# Antibody Fv variants against a Paracoccus PqqD family protein

The target is a PqqD family protein from Paracoccus: MILQLGSVDFCRKVQILAYIPSPDCVACDMEEGIAILDLHSNTYFSLDPVGASVWRAIEASPSTLDDLARGIAGEYDVTPEVCRPDIAGLLDDMMQHGLVRTA

Starting Fv, with heavy and light chains each numbered sequentially: VH: QITLKESGPTLVKPTQTLTLTCTVSGFSLTDYSVNWIRQPPGKALEWLGVISYTGLIAYNAAFMSRLTITKDNSKNQVVLTMNNMDPVDTATYYCARWDPGYTPGVLDYWGQGTLVTVSS VL: DIQMTQSPSSLSASVGDRVTITCKASQDIDNYLAWYQQKPGKAPKLLIYDASSRFTGVPDRFSGSGYGTDFTFTISSLQPEDIATYFCQQNYEYPPTFGQGTKLEIK

Predicted structure:
């Protein structure tokens, strides 16, 4: 499943770029997260609470990995250094699935 | 040694809910994604959905109203729940893994499968 | 959804023969095509990914080629243990979809 955004080589050069939601995706808040429909593929995605927090942040405004790490760190009472690798992995996974792109 | 094994009931009545567990060994569910696929007798394989290494879930639109996929990383278990089973859902159900960093969307290791028969 | 159509549906060949199976996608999928072998009563095994790359431990008699919509899987010299059904699968977009399979028998 090569997602249009998940396979692009430029990701290795964009360490400080901001992330934005894909324009083809429509989100709906759920009790414990977010559901996202990709209108291009009609694929339904589910995000857990941490993923939902990341999505809401980038939906509100373009956000860098450092911005997201700080926000999640504050929300979950951890340090940015502790959560940064997990958020980076989540962003890579979301990009690979076409939910998120870089600005 | 990488293994995946499906377990659960082999006979389900129409309208009942099917629950299958995929137990994995030799890799971490925090590094790899696990897919559910089924094969009706004499028909092509059908992809049902995937739960990724981060917990992101994707469902095949044809089944999304009836499917739930969950996992427990510490128990090495991925669970498929499919509601409102019908005789057309009779199939062999497989779990299979996908390496998101190496061959995204390619199913490199499969379980042996479990036949689920839906019959009155 | 991207439809994958295989041909032939079945074939019979002798040990040592060159066997060719084709797979056609209903739209351009670049090289995002995998081939699987499934022996009776067993799970599929990955043979080829990215249209032409052999997976770990796969004998070099198995090969694949193609790009776009037309793909070919070849067994250069058929062995008795190659009795199986062979499937193609696209991994270009969701949902990943499979060909209906080609049943290979030994004469």
């Amino acid at each position: 499943m090569i997602l249009q955004l998940g396979s692009v080589d430029f990701c290795r050069k964009v360490q400080i770029l901001a992330y934005i939601p894909s324009p083809d995706c429509v989100a709906c808040d759920m009790e414990e997260g977010i559901a996202i429909l990709d209108l291009h593929s009609n694929t339904y995605f589910s995000l857990d609470p941490v993923g939902a927090s990341v999505w809401r942040a980038i939906e509100a405004s373009p956000s860098t990995l450092d911005d997201l790490a700080r926000g999640i760190a504050g929300e979950y009472d951890v340090t940015p250094e502790v959560c940064r690798p997990d958020i980076a992995g989540l962003l890579d996974d979301m990009m690979q699935h076409g939910l998120v792109r870089t600005a | 040694q990488i293994t995946l094994k499906e377990s659960g009931p082999t006979l389900v009545k129409p309208t009942q809910t099917l629950t299958l567990t995929c137990t994995v060994s030799g890799f971490s569910l925090t590094d790899y994604s696990v897919n559910w696929i089924r094969q009706p007798p004499g028909k092509a394989l059908e992809w049902l959905g995937v739960i990724s290494y981060t917990g992101l879930i994707a469902y095949n639109a044809a089944f999304m109203s009836r499917l739930t996929i969950t996992k427990d990383n510490s128990k090495n278990q991925v669970v498929l729940t499919m509601n409102n089973m019908d005789p057309v859902d009779t199939a062999t159900y497989y779990c299979a893994r996908w390496d998101p960093g190496y061959t995204p969307g390619v199913l490199d290791y499969w379980g042996q499968g479990t036949l689920v028969t839906v019959s009155s | 959804d991207i439809q994958m159509t295989q041909s032939p549906s079945s074939l019979s060949a002798s040990v040592g023969d060159r066997v060719t199976i084709t797979c056609k996608a209903s739209q351009d999928i670049d090289n995002y095509l995998a081939w699987y072998q499934q022996k009776p009563g067993k799970a599929p095994k990955l043979l080829i990914y990215d249209a032409s790359s052999r997976f770990t431990g796969v004998p070099d008699r198995f090969s694949g080629s193609g790009y776009g919509t037309d793909f070919t899987f070849t067994i250069s010299s058929l062995q008795p243990e190659d009795i199986a059904t062979y499937f193609c699968q696209q991994n270009y977009e969701y949902p990943p979809t499979f060909g209906q399979g080609t049943k290979l028998e030994i004469k």

All structures and binding effects here are computed and would need experiments to confirm them.

## Heavy L56K

The design with heavy L56K is a far weaker predicted binder than the start. Leucine rests against target F45, L47, H97 and L99, whereas the lysine variant cannot be placed reliably. This largely nonpolar patch probably disfavors a buried charge.

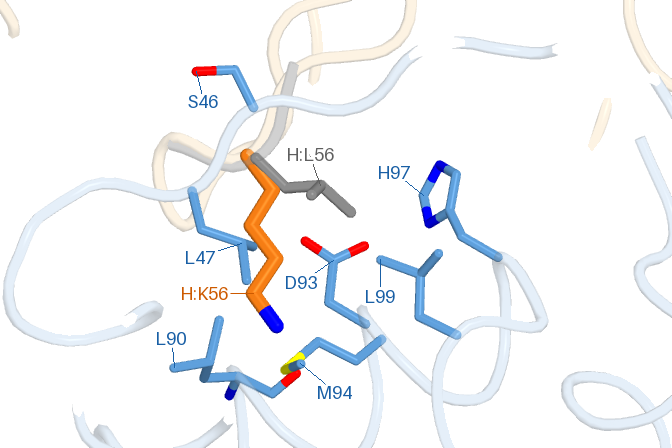
Heavy L56K is overlaid on the earlier pose near target L47, H97 and L99, with the old side chain gray, the new orange and the target blue. Each close-up shows one of several predicted models, with close polar atoms joined by dashes; the text counts only contacts that most of the models share.

## Heavy I57M and light N91V

Heavy I57M with light N91V is predicted to roughly match the start, which is retained. Methionine keeps isoleucine's packing and backbone hydrogen bond with target S46. Light V91 loses a backbone bond to target M1, suggesting that this bond is dispensable.

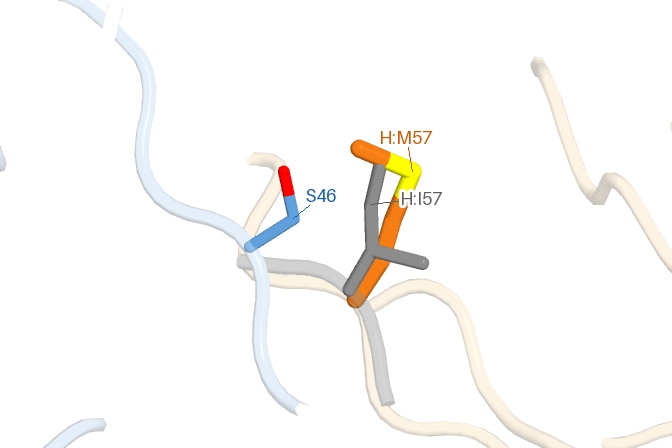
Heavy I57M is shown beside target S46.

## Heavy Y53N and Y59T

The heavy Y53N and Y59T variant is expected to bind far worse than the start. Originally, heavy Y53 lies against target D93 and hydrogen-bonds to the target G89 backbone, while heavy Y59 pairs backbones with target Y44. No dependable pose emerges to show which smaller side chain is responsible.

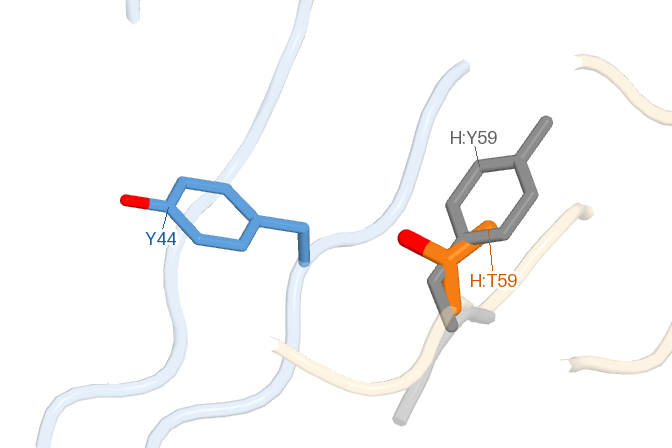
Heavy Y59T is shown beside target Y44.

## Heavy S52N and light Y94F

Consider heavy S52N with light Y94F, which sharply worsens predicted binding relative to the start. Heavy S52 hydrogen-bonds to target D93, and light Y94 to target H97. The new pose is uncertain, but phenylalanine lacks the hydroxyl, and asparagine may fit serine's position poorly.

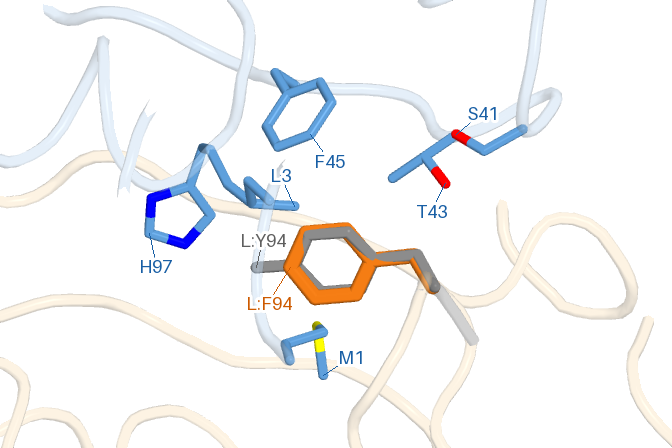
Light Y94F is overlaid on the earlier pose near target T43, F45 and H97.

## Heavy T54R and W98N

Heavy T54R with W98N gives a far weaker predicted binder than the start, with no reliable pose. Threonine touches target L90 and hydrogen-bonds to target D93, while tryptophan rests on target H97. Crowding by arginine or loss of the aromatic surface could explain the drop.

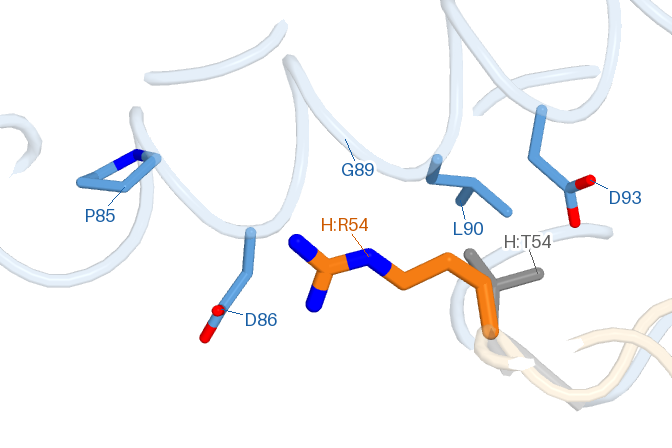
Heavy T54R is shown near target G89, L90 and D93.

## Heavy G55N and I57V

The replacements heavy G55N and I57V are predicted to outperform the start, and both are carried forward. Glycine only grazes target S46, whereas asparagine reaches target D48 and hydrogen-bonds to it. Valine keeps the backbone bond to target S46 but loses isoleucine's packing. The new polar contact plausibly helps, although neither replacement is tested alone.

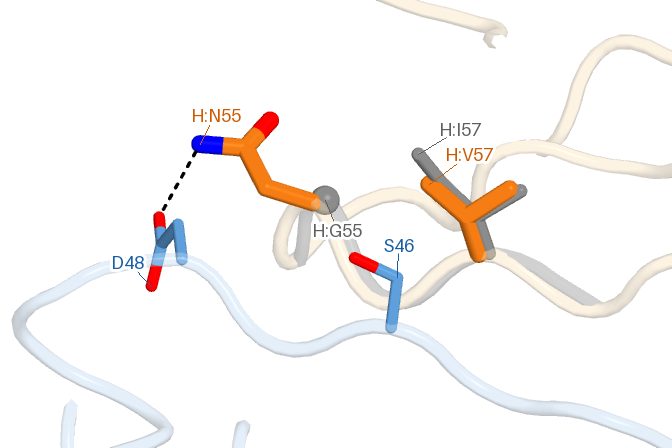
Heavy I57V and G55N are shown with target S46 and D48.

## Heavy T54K and L56H

The heavy T54K and L56H variant is expected to bind far worse than the best design so far and has no trustworthy pose. Lysine replaces the compact threonine bonded to target D93, while histidine brings polarity where leucine meets target F45, L47, M94, H97 and L99. Either could disrupt the fit.

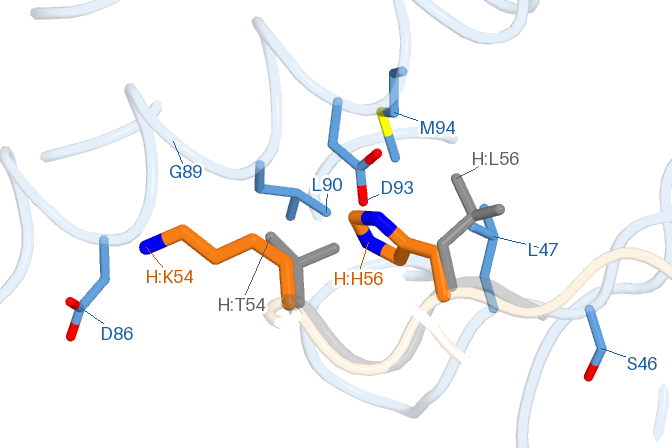
Heavy L56H and T54K are overlaid on the earlier pose near target L47, L90, D93 and M94.

## Heavy Y53R and Y59N

Consider heavy Y53R with Y59N, which worsens predicted binding relative to the best design so far. Arginine keeps tyrosine's contact with target D93 and adds a salt bridge, and asparagine preserves the backbone bond to target Y44. These contacts do not explain the decline.

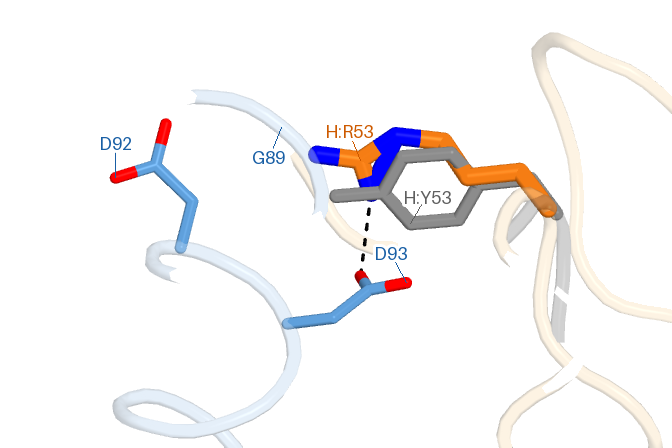
Heavy Y53R is shown near target G89, D92 and D93.

## Heavy T54L

Heavy T54L yields a far weaker predicted binder than the best design so far, and its placement is unresolved. Threonine fits against target L90 and D93, hydrogen-bonding to the latter. Leucine is larger and lacks a hydroxyl, so this lone replacement suggests a need for small size, hydrogen bonding or both.

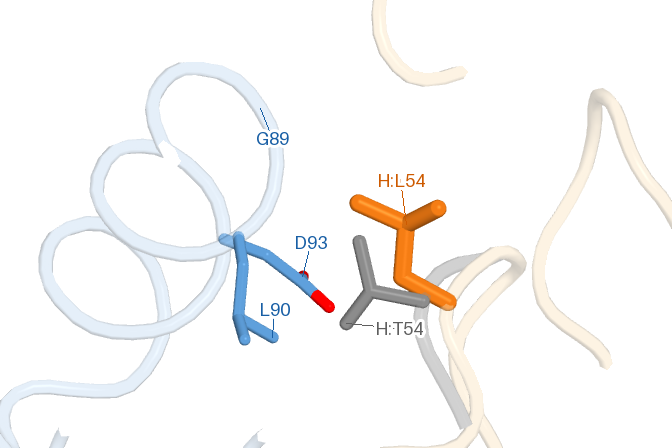
Heavy T54L is shown near target G89, L90 and D93.

## Light D30S and Y94R

Light D30S with Y94R is predicted to roughly match the best design so far and is not kept. Light position 30 makes no lasting contact either way. Arginine loses tyrosine's packing on target F45 but still meets target T43 and H97, adding a bond to the latter's backbone. The pose shifts, and a new backbone bond between heavy A61 and target N42 may help compensate.

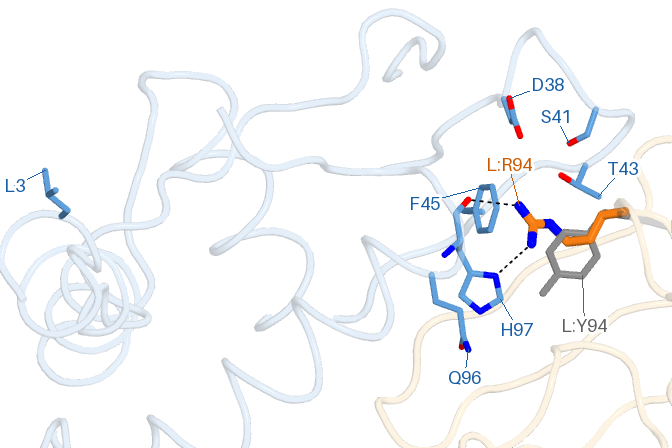
Light Y94R is shown near target T43, F45 and H97.

## Heavy L56D and P100I

The heavy L56D and P100I variant is expected to bind far worse than the best design so far and cannot be positioned with confidence. Aspartate brings charge to leucine's nonpolar site, probably a costly exchange. Replacing proline may also disturb its backbone bond to target Q96.

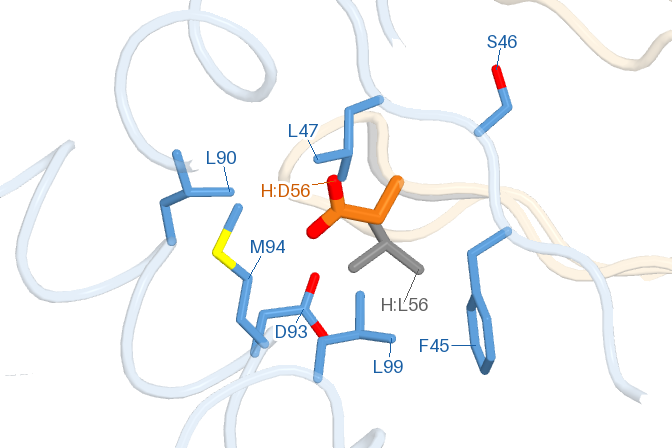
Heavy L56D is overlaid on the earlier pose near target F45, L47, M94 and L99.

## Heavy A58L

Consider heavy A58L, which greatly worsens predicted binding relative to the best design so far. Alanine sits against target F45, and leucine also reaches target H97, but the pose shifts and light Y94 loses target F45. Despite added contacts elsewhere, the extra bulk seems to spoil a close fit.

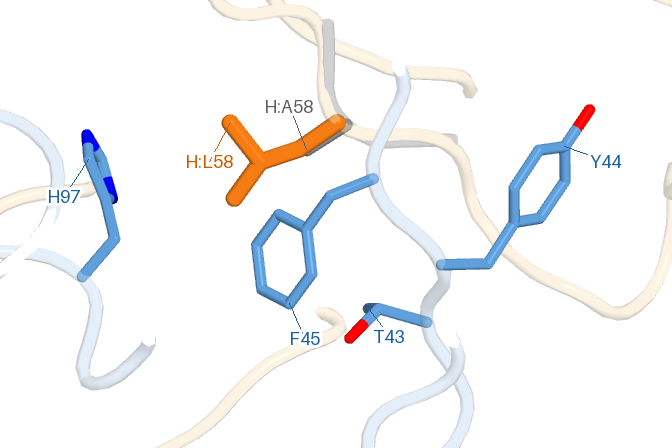
Heavy A58L is shown near target F45 and H97.

## Heavy P104R and light Y32K

Heavy P104R with light Y32K gives a far stronger predicted binder than the best design so far, and both are carried forward. Arginine trades proline's contact with target L3 for a hydrogen bond to the target Q96 backbone, while lysine loses tyrosine's contact with target Q4. As the pose shifts, heavy S52 bonds to target H97, and heavy Y59 and W98 settle against target Y44 and Q96, respectively. The gain may reflect this wider rearrangement and cannot be assigned to either replacement.

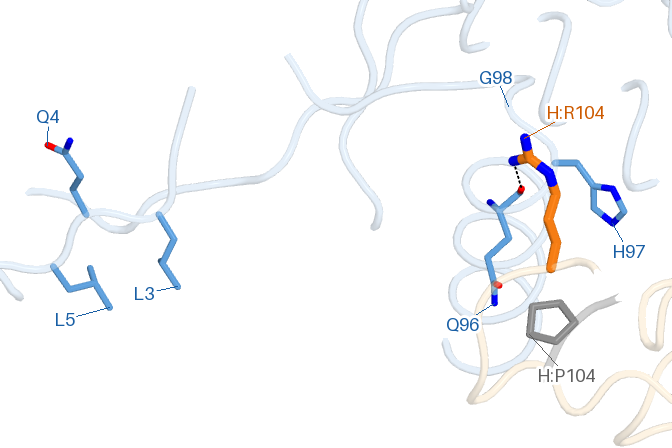
Heavy P104R is shown near target L3, Q96 and H97.

## Light P96L

Light P96L is predicted to outperform the best design so far and is carried forward. Neither proline nor leucine contacts the target consistently, but heavy R104 gains a hydrogen bond from its own backbone to target Q96. The benefit is probably indirect, perhaps through loop positioning.

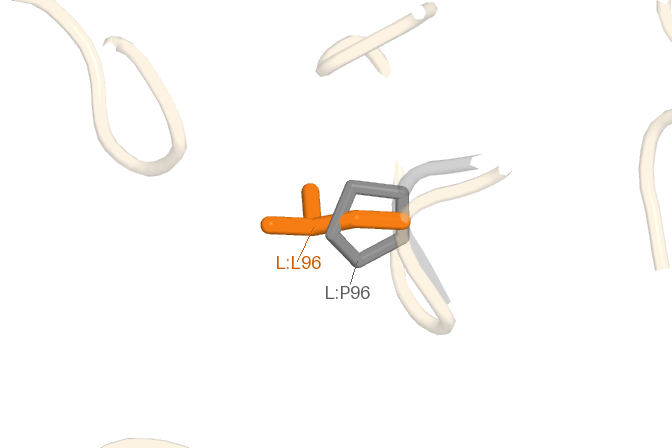
Light P96L is shown with no target residue close enough to draw.

## Heavy L56N and light Y94H

The heavy L56N and light Y94H variant is expected to bind far worse than the best design so far, with no clear pose. Asparagine likely suits target L47, M94 and L99 less well than leucine does. Histidine may also fail to reproduce tyrosine's contacts with target T43, F45 and H97.

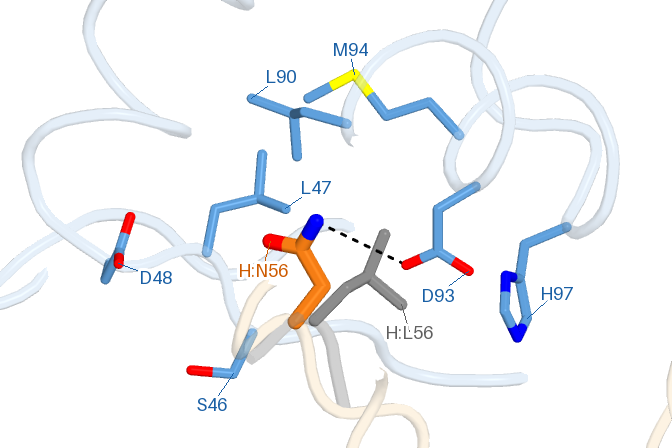
Heavy L56N is shown near target L47, M94 and H97.

## Heavy L56I and R104P

Consider heavy L56I with R104P, which leaves predicted binding near that of the best design so far and is not kept. Isoleucine retains leucine's contacts and adds target L90 and D93. Proline gives up the hydrogen bonds to target Q96 and rests against target L5 and Q96. Either isoleucine offsets a loss, or arginine is not essential here.

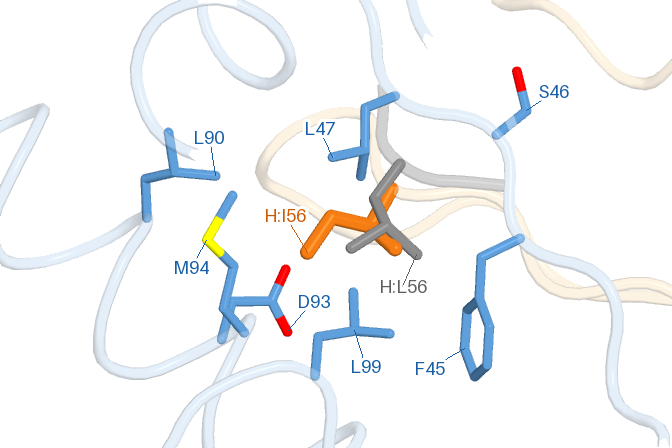
Heavy L56I is shown near target L47, L90, M94 and L99.

## Heavy V50L and Y53R

Heavy V50L with Y53R gives a predicted binder comparable to the best design so far and is not adopted. Leucine meets target H97, which valine only brushes. Arginine exchanges tyrosine's bond to target G89 for a salt bridge to target D93 and a bond to target Q96. Hydrogen bonds lost at heavy S52, A61 and R104 may cancel these gains.

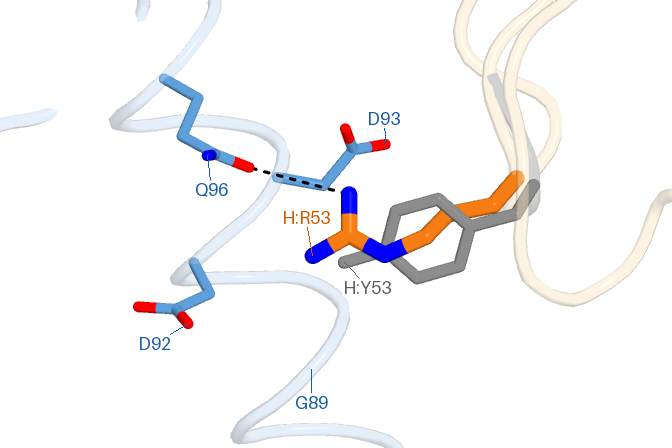
Heavy Y53R is shown near target G89, D93 and Q96.

## Heavy G55N, I57V and P104R with light Y32K and P96L

The best design overall carries these five replacements. Its interface is confidently modelled, and it is predicted to bind far better than the start.

Final sequence: VH: QITLKESGPTLVKPTQTLTLTCTVSGFSLTDYSVNWIRQPPGKALEWLGVISYTNLVAYNAAFMSRLTITKDNSKNQVVLTMNNMDPVDTATYYCARWDPGYTRGVLDYWGQGTLVTVSS VL: DIQMTQSPSSLSASVGDRVTITCKASQDIDNKLAWYQQKPGKAPKLLIYDASSRFTGVPDRFSGSGYGTDFTFTISSLQPEDIATYFCQQNYEYPLTFGQGTKLEIK

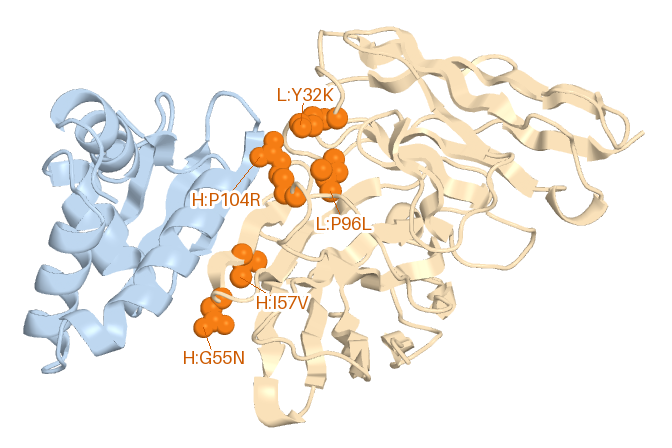
The final complex shows the target in pale blue, the binder in pale orange and side chains that differ from the start as orange spheres.

## What the target favors

The predictions favor an interface centered on heavy CDR2. Heavy position 56 needs a branched nonpolar side chain, leucine or apparently isoleucine, against target L47, M94 and L99. Small hydroxyl-bearing residues at heavy 52 and 54 suit target D93, and alanine at heavy 58 fits against target F45. Heavy 57 and 59 pair with the target strand through their backbones; the former accepts several nonpolar side chains, while tyrosine is the safer choice at the latter.

Around this core, the favored combination has heavy N55 bonding to target D48, heavy W98 and R104 engaging target Q96, light Y94 meeting target H97, and light L96 helping without direct contact. Heavy 104 and light 94 appear to allow some alternatives.

The predictions argue against polar or charged residues at heavy 56 and bulky ones at heavy 54 or 58. Extra contacts, even a salt bridge, do not by themselves ensure better predicted binding.